Recognition of a helical surface on a hemerythrin-like protein

A lone tryptophan, carried on a loop, marked the edge of an otherwise helical site on the hemerythrin-like domain-containing protein from Hydrogenophaga. Beside it, leucines and a valine lay among arginines, glutamines and tyrosines. This was the target for a minibinder of 71 residues. All structures and changes in binding described here came from a computational model of the interface, and none was measured.

Target sequence: MNPGADEGADGPLVWDDRLDSGVLAIDLQHRVLFQLLQRVASIQPADSGTALDEVLAQLQTYADYHFRYEEAWMLRQQADATTHAQHLRLHSGFVERLSAMKLQLEQGRLTILDLERFLRRWLIGHILEQDMPIIRRVQAQAPAS

Starting binder sequence: MLEEVAEKLRRAGFSDDLIDLLKEHSENFEVERDEDGNIITVRLREDDEAVLMFTVRGNRIRFHDADLEEQ

Predicted structure:
Amino acid sequence: MNPGADEGADGPLVWDDRLDSGVLAIDLQHRVLFQLLQRVASIQPADSGTALDEVLAQLQTYADYHFRYEEAWMLRQQADATTHAQHLRLHSGFVERLSAMKLQLEQGRLTILDLERFLRRWLIGHILEQDMPIIRRVQAQAPAS
Amino acid sequence: MLEEVAEKLRRAGFSDDLIDLLKEHSENFEVERDEDGNIITVRLREDDEAVLMFTVRGNRIRFHDADLEEQ
Repeated sequence: MNPGADEGADGPLVWDDRLDSGVLAIDLQHRVLFQLLQRVASIQPADSGTALDEVLAQLQTYADYHFRYEEAWMLRQQADATTHAQHLRLHSGFVERLSAMKLQLEQGRLTILDLERFLRRWLIGHILEQDMPIIRRVQAQAPAS
Repeated sequence: MLEEVAEKLRRAGFSDDLIDLLKEHSENFEVERDEDGNIITVRLREDDEAVLMFTVRGNRIRFHDADLEEQ
């Protein structure tokens, strides 16, 4: 009954229209990442071995692909070098962190819930605070083509 | 055939909003079936680049790195 059980870290992962940028490829890839996160959240502890390994492998593979796509997209849109380098570091950091968290899960030092909460916060924050400002600025400066 | 993929996505827990978005852009999809129809490969292309790729086998969906082709 605490307010902390609302829409915060404990609520279901729900797509918010503010996450839609209008760039179809990026929006679809973000939605795939959300679906993979929902799969992580749904894994029962008794089934955590094989099913969890499969979902996390897909998540890592797809995140790698999506980050490369997004980085290339930003270069084509002529994002400045500092912004582009920052995104590369954020993306690499996430991939390294996900790999480390997979090991912590195998060792019993992290719960599936802890992992899902971290990934959810990272993904939502990254989209809203890092991706969206760049995408909106690019869209405002490229009226047609 | 796209309705078949949509039903499998729904059974895999995909939201109706995502499925509807995929249907809205169905002209950009390439759908390939193996000879037995057991594996369906779906690719979304934009500017001749695959931007989303997944395979459907039975009730299992796998998302792939579209650049690597081995995933």

In the starting model, the binder's second helix laid Leu18, Leu21, Leu22 and His25 along the target's Leu24, Leu28, Arg31 and Gln35. The binder's third and fourth strands and the following loop reached the target's Val32, Gln58, Tyr62 and Tyr65. Every change was made in the binder, and each variant was built from and compared with the best design so far, called the incumbent.

The first variant combined p.Leu22Arg, p.Glu49Gly and p.Ile61Phe, and its predicted affinity was far lower. Binder Leu22 had rested on the target's Leu28, whereas the strand residues Glu49 and Ile61 only grazed the target, the latter near Arg39 and Gln58. The variant could not be placed reliably. A charge at a hydrophobic contact, a flexible glycine in a strand or a bulky ring could each have been responsible.

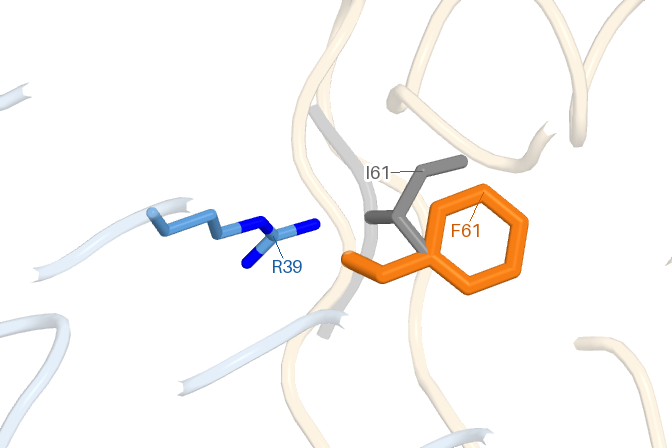
The p.Ile61Phe change near target Arg39, with the variant laid onto the earlier design's pose, the old side chain gray, the new one orange and target residues blue. These views use one predicted model apiece and draw its polar contacts as dashes; the discussion ignores those that don't recur across predictions.

With p.His25Arg, in the second helix, predicted affinity was essentially unchanged. Arginine lay against the target's Leu24 as histidine had, presumably using the hydrocarbon part of its side chain. A few contacts elsewhere lapsed, including that of binder Leu52 with target Tyr62, without evident cost. The starting design remained the incumbent.

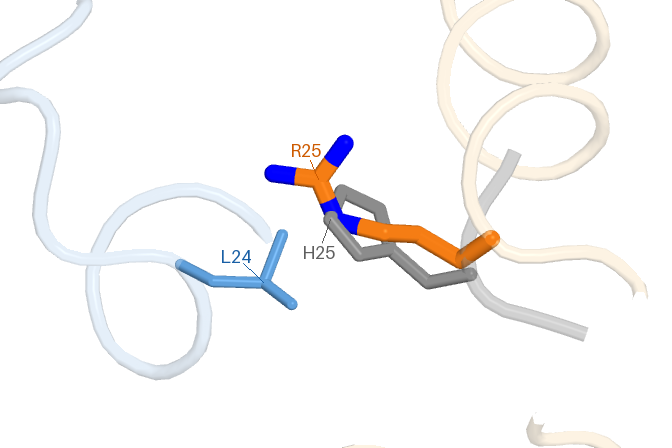
The p.His25Arg change beside target Leu24.

Together, p.Leu44Ile, p.Glu46Gln and p.Ala66Leu were predicted to destabilize the complex. On the binder's second strand, position 44 lost its faint contact with target Leu24 and Leu28, while Gln46 came to rest on Leu24. Loop residue Leu66 met target Tyr65 just as alanine had. Binder Ala50 lost its backbone hydrogen bond to that tyrosine, and Val51 left target Tyr69, so the new contact may not have repaid the losses.

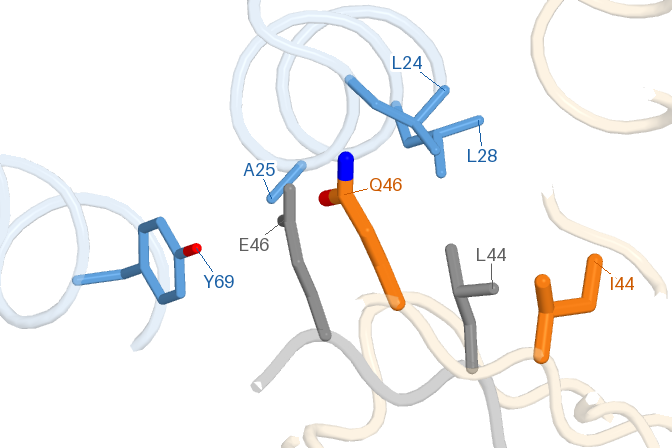
The p.Glu46Gln and p.Leu44Ile changes with target Leu24, Ala25, Leu28 and Tyr69.

Predicted affinity was much lower for a variant carrying p.Ala12Leu, p.Leu18Glu and p.Phe63Tyr. Binder Ala12, in the first helix, had only brushed target Arg39. Leu18, however, had lain against target Arg31 and Gln35, and Phe63 against target Val32 and Tyr62. Both of these nonpolar side chains gained polar groups, which are costly to bury without partners. No dependable model of the complex emerged to test that explanation.

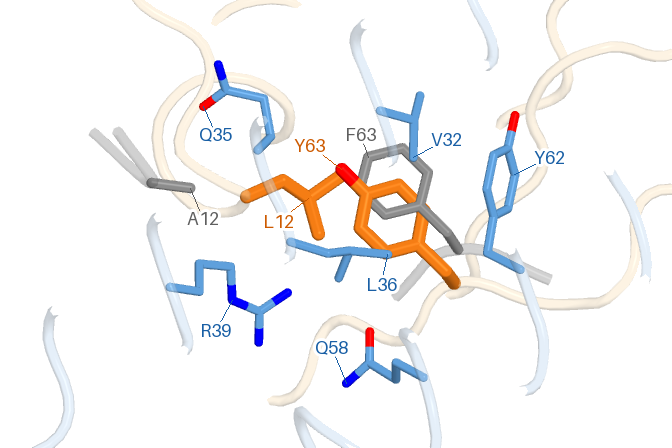
The p.Phe63Tyr and p.Ala12Leu changes with target Val32, Gln35, Leu36, Arg39, Gln58 and Tyr62.

The single loop change p.His64Tyr lowered predicted affinity. Histidine had been in marginal contact with the target's Tyr62 and Tyr65, and the new ring only skimmed Tyr62. Binder Glu46 gained a contact with target Leu24, but Val51 lost its backbone hydrogen bonds to target Gln29 and Tyr65, and binder Leu52 left Tyr62. The effect therefore seemed indirect, perhaps a shift in the seating of the third strand.

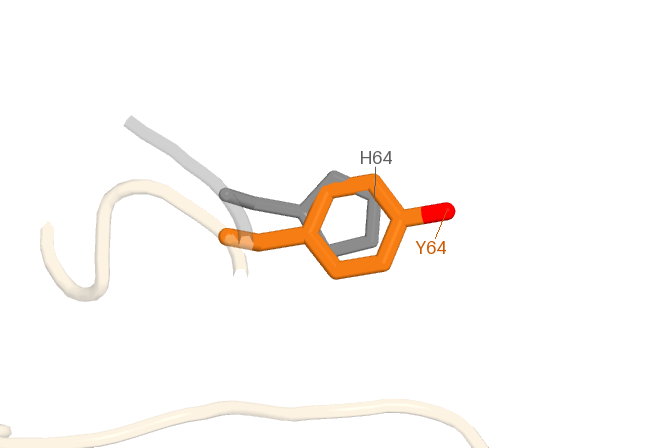
The p.His64Tyr change, with no target residue near enough to be drawn.

A variant with p.Ser15Ala, p.His25Val and p.Val51Thr was predicted to destabilize the complex severely. Binder Ser15 had sat in a loop just within reach of target Gln35, His25 had covered target Leu24, and Val51 had nestled against target Ala25 and Tyr69. Threonine has the shape of valine but is more polar, and valine is poorly suited to helices. Either might have mattered, but the variant's placement was too uncertain to tell.

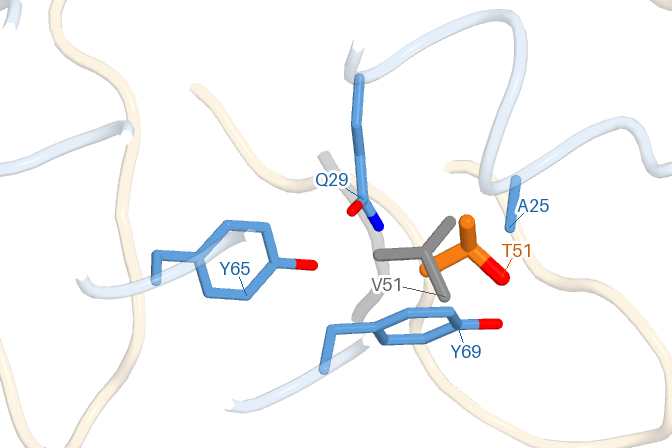
The p.Val51Thr change with target Ala25, Gln29, Tyr65 and Tyr69.

Pairing p.Leu22Trp with p.His25Phe gave a lower predicted affinity. The original residues, a turn apart on the second helix, had contacted the target's Leu28 and Leu24 respectively. Aromatic rings can suit such nonpolar partners, but this pair may have been too bulky for the space. Again the model found no convincing arrangement of the two proteins.

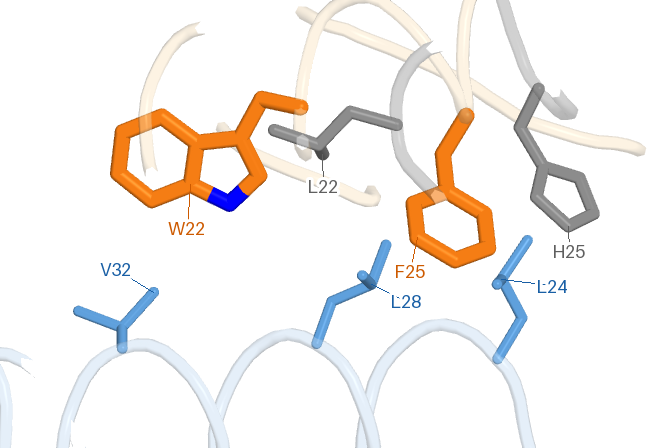
The p.His25Phe and p.Leu22Trp changes with target Leu24, Leu28 and Val32.

On its own, p.Leu18Arg was predicted to destabilize the complex greatly. Leucine had packed against the target's Arg31 and Gln35, and with arginine in its place no reliable bound structure was obtained. Here the loss belonged to one position. The likely causes were removal of a nonpolar contact and introduction of a positive charge beside target Arg31.

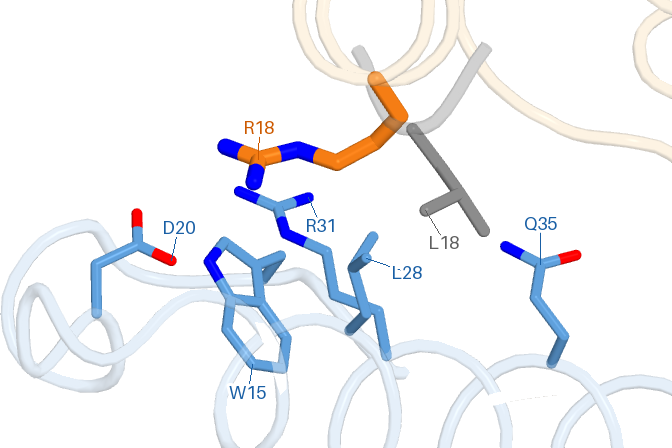
The p.Leu18Arg change, with the variant laid onto the earlier design's pose, near target Trp15, Asp20, Leu28, Arg31 and Gln35.

The combination of p.Leu18Glu and p.Val51Glu had a lower predicted affinity. Carboxylates replaced the binder's nonpolar contacts with target Arg31 and Gln35 and with target Ala25 and Tyr69, and the binding geometry became uncertain. Glu18 might in principle have paired with Arg31, yet neither variant containing it suggested a benefit, although both carried other changes. The starting design was still the incumbent.

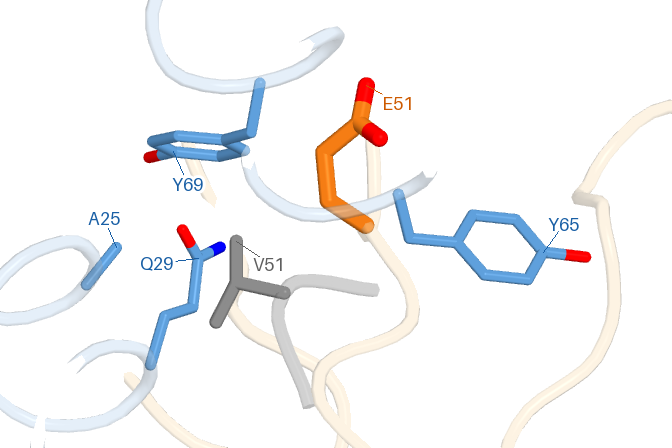
The p.Val51Glu change with target Ala25, Gln29, Tyr65 and Tyr69.

With p.Leu21Ala, predicted affinity was higher. Leucine had reached from the second helix to the target's Leu24 and Leu28, whereas alanine met Arg31. Binder Ser15 now hydrogen bonded to target Gln35 through both backbone and side chain, and binder Glu46 settled on Leu24. Binder Ala50 and Val51 gave up their backbone hydrogen bonds to the target. The binder appeared to have reseated itself, suggesting that leucine had held it in a less favorable position. This variant became the incumbent.

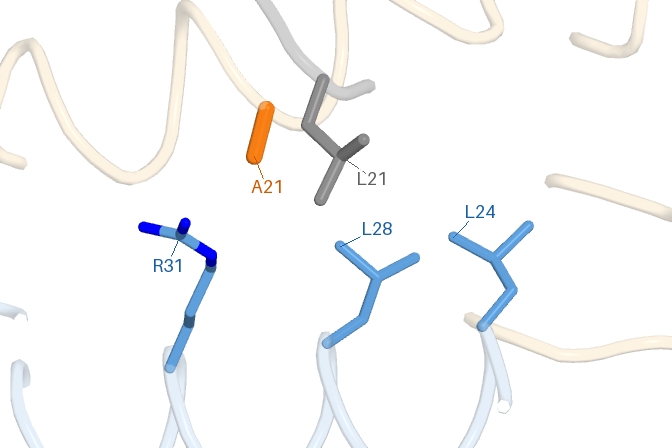
The p.Leu21Ala change with target Leu24, Leu28 and Arg31.

Adding p.Leu18Phe, p.Glu46Phe and p.Asp47Lys was predicted to stabilize the complex. In the incumbent, binder Leu18 packed only against target Gln35, but Phe18 spanned Arg31, Val32 and Gln35. Phe46 kept the contact with target Leu24 and offered it a nonpolar ring in place of a carboxylate, while position 47 made no lasting contact before or after. Binder Asp17 gained a salt bridge to Arg31, and binder Leu22 parted from target Leu28. Broader hydrophobic coverage was a plausible explanation, though no change was tested alone. All three were carried forward.

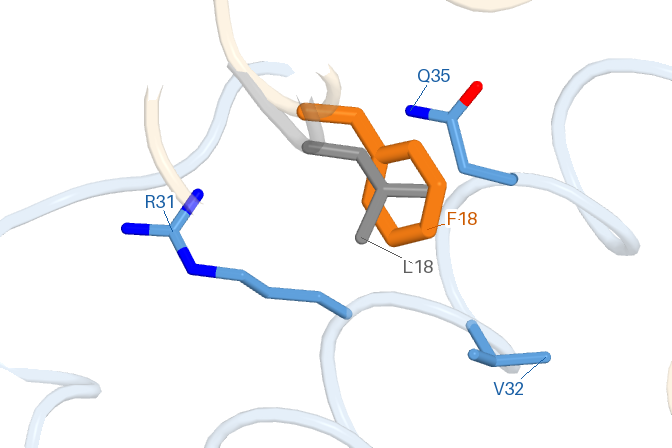
The p.Leu18Phe change with target Arg31, Val32 and Gln35.

Predicted affinity fell when p.Asp17Glu and p.His25Val were introduced into the second helix. Glu17 kept the charge of aspartate but lost the salt bridge to target Arg31, only grazing that residue and the target's Val14 and Trp15. Val25 still touched target Leu24. New polar contacts from the binder's third strand, including a salt bridge from Glu49 to target Arg76, evidently did not compensate. The longer acid or the valine in a helix could have been at fault, and neither was kept.

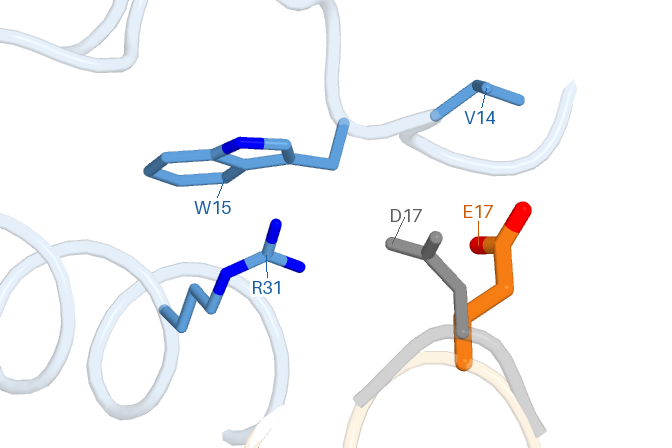
The p.Asp17Glu change with target Val14, Trp15 and Arg31.

A variant bearing p.Ala21Tyr and p.Leu68Phe had a higher predicted affinity. Binder Tyr21 retained alanine's contact with target Arg31 and extended to Leu28, whereas loop position 68 stayed clear of the target with either side chain. Binder Phe46 also reached Leu28, and Lys47 and Ala50 closed onto target Leu24. The gain came despite loss of the Asp17 salt bridge and of binder His25's contact with Leu24. Tyrosine was the likelier contributor, although it was not isolated. Since alanine had outperformed leucine here, shape probably mattered more than size, a flat ring being well suited to lie along an arginine. This variant became the incumbent.

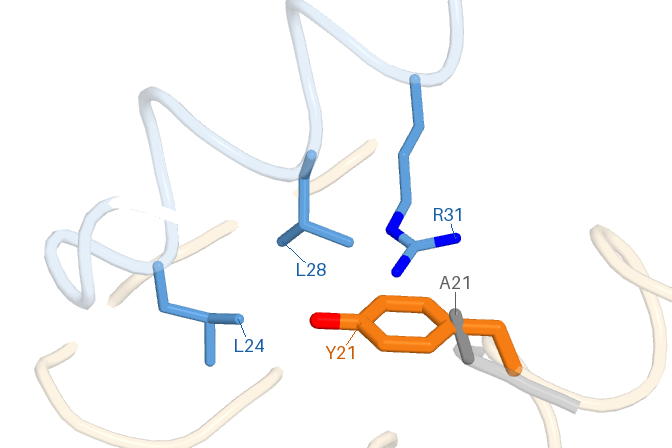
The p.Ala21Tyr change with target Leu24, Leu28 and Arg31.

The p.Asn28Ser change left predicted affinity about where it was. Neither side chain at this position in the binder's first strand made persistent contact with the target, so exchanging one small polar residue for another had little to act on. The incumbent stood.

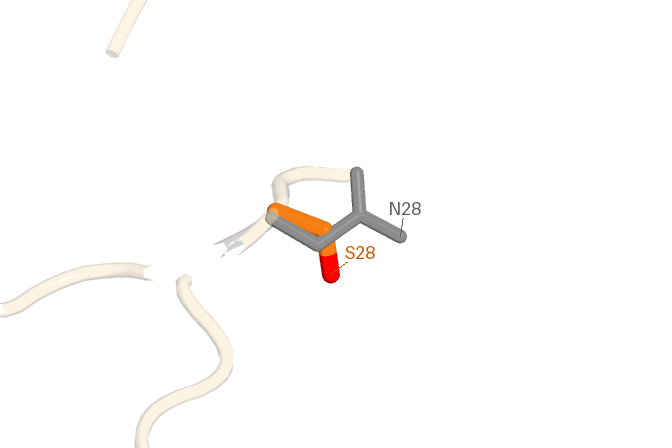
The p.Asn28Ser change, with no target residue within drawing distance.

In the third strand, p.Leu52Ile was predicted neither to stabilize nor to destabilize the complex appreciably. Leucine had touched the target's Leu28 and Val32, and isoleucine kept only Leu28, while binder Arg60 gained packing against target Glu54. The position seemed to accept either aliphatic shape, and leucine was retained.

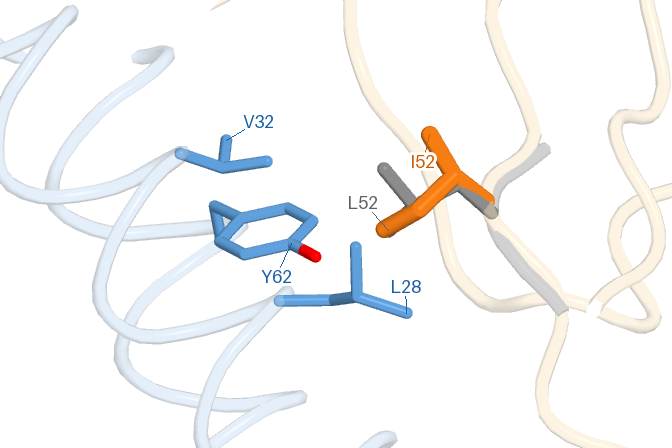
The p.Leu52Ile change with target Leu28, Val32 and Tyr62.

Combining p.Phe14Glu, p.Phe46Val and p.Arg62Asn sharply lowered predicted affinity. In the binder's loop, Phe14 had lain against target Gln35 and Arg39, and Glu14 instead formed a hydrogen bond and a salt bridge with them, respectively. Val46 scarcely reached target Leu24, where phenylalanine had covered both Leu24 and Leu28. Binder Asn62 stayed against target Gln58 and added a hydrogen bond. Binder Asp17 recovered its salt bridge, but Ser15 lost its backbone bond to Gln35 and Leu52 left target Val32. The new polar pairs, which had to compete with water, apparently could not replace the lost aromatic packing.

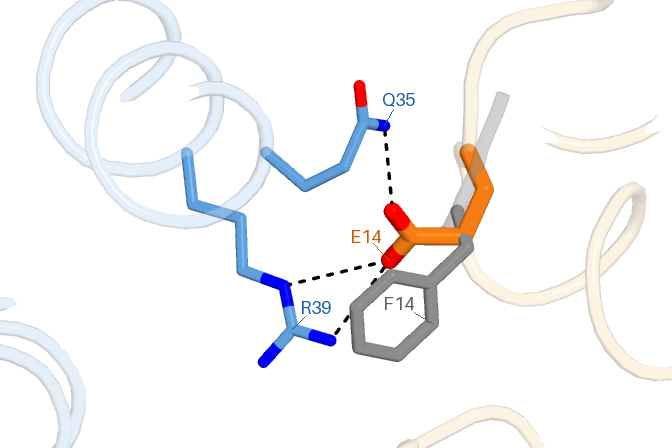
The p.Phe14Glu change with target Gln35 and Arg39.

The best design overall thus differed from the start by p.Leu18Phe, p.Leu21Tyr, p.Glu46Phe, p.Asp47Lys and p.Leu68Phe. Its predicted affinity was far higher, and its interface was modelled with confidence.

Final binder sequence: MLEEVAEKLRRAGFSDDFIDYLKEHSENFEVERDEDGNIITVRLRFKDEAVLMFTVRGNRIRFHDADFEEQ

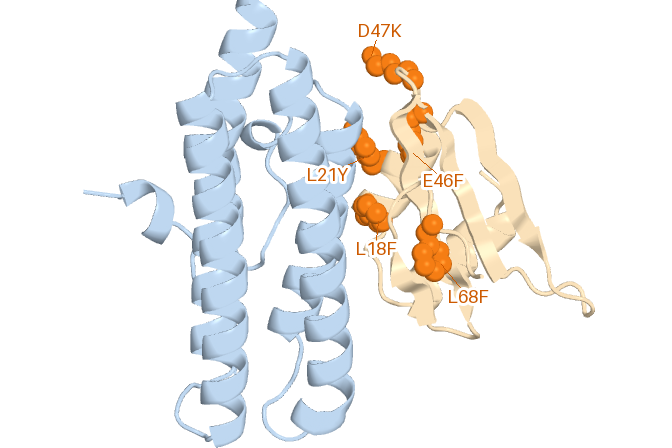
The whole final complex, with the target pale blue, the binder pale orange and side chains that differ from the start shown as orange spheres.

The predictions favored a binder that covered the target's Leu24, Leu28 and Val32, and the flanks of Arg31, Gln35 and Arg39, with aromatic and aliphatic side chains. Binder Phe18 and Tyr21 shared Arg31, Phe14 lay on Gln35 and Arg39, and Phe46 covered the leucines. Leucine or isoleucine served at binder position 52, and Phe63 bridged target Val32 and Tyr62. Polar contacts completed the interface, with binder Ser15 bonded to Gln35, the backbone of Ala12 to Arg39, and Arg60 to target Glu54.

The clearest things to avoid were arginine at binder position 18 and tyrosine at 64, while leucine at 21 was less favorable than alanine. On weaker evidence from combined changes, the predictions also disfavored glutamate at 18, large rings at 22 and 25 together, and giving up the rings at 14 and 46, even when new hydrogen bonds and salt bridges came in exchange.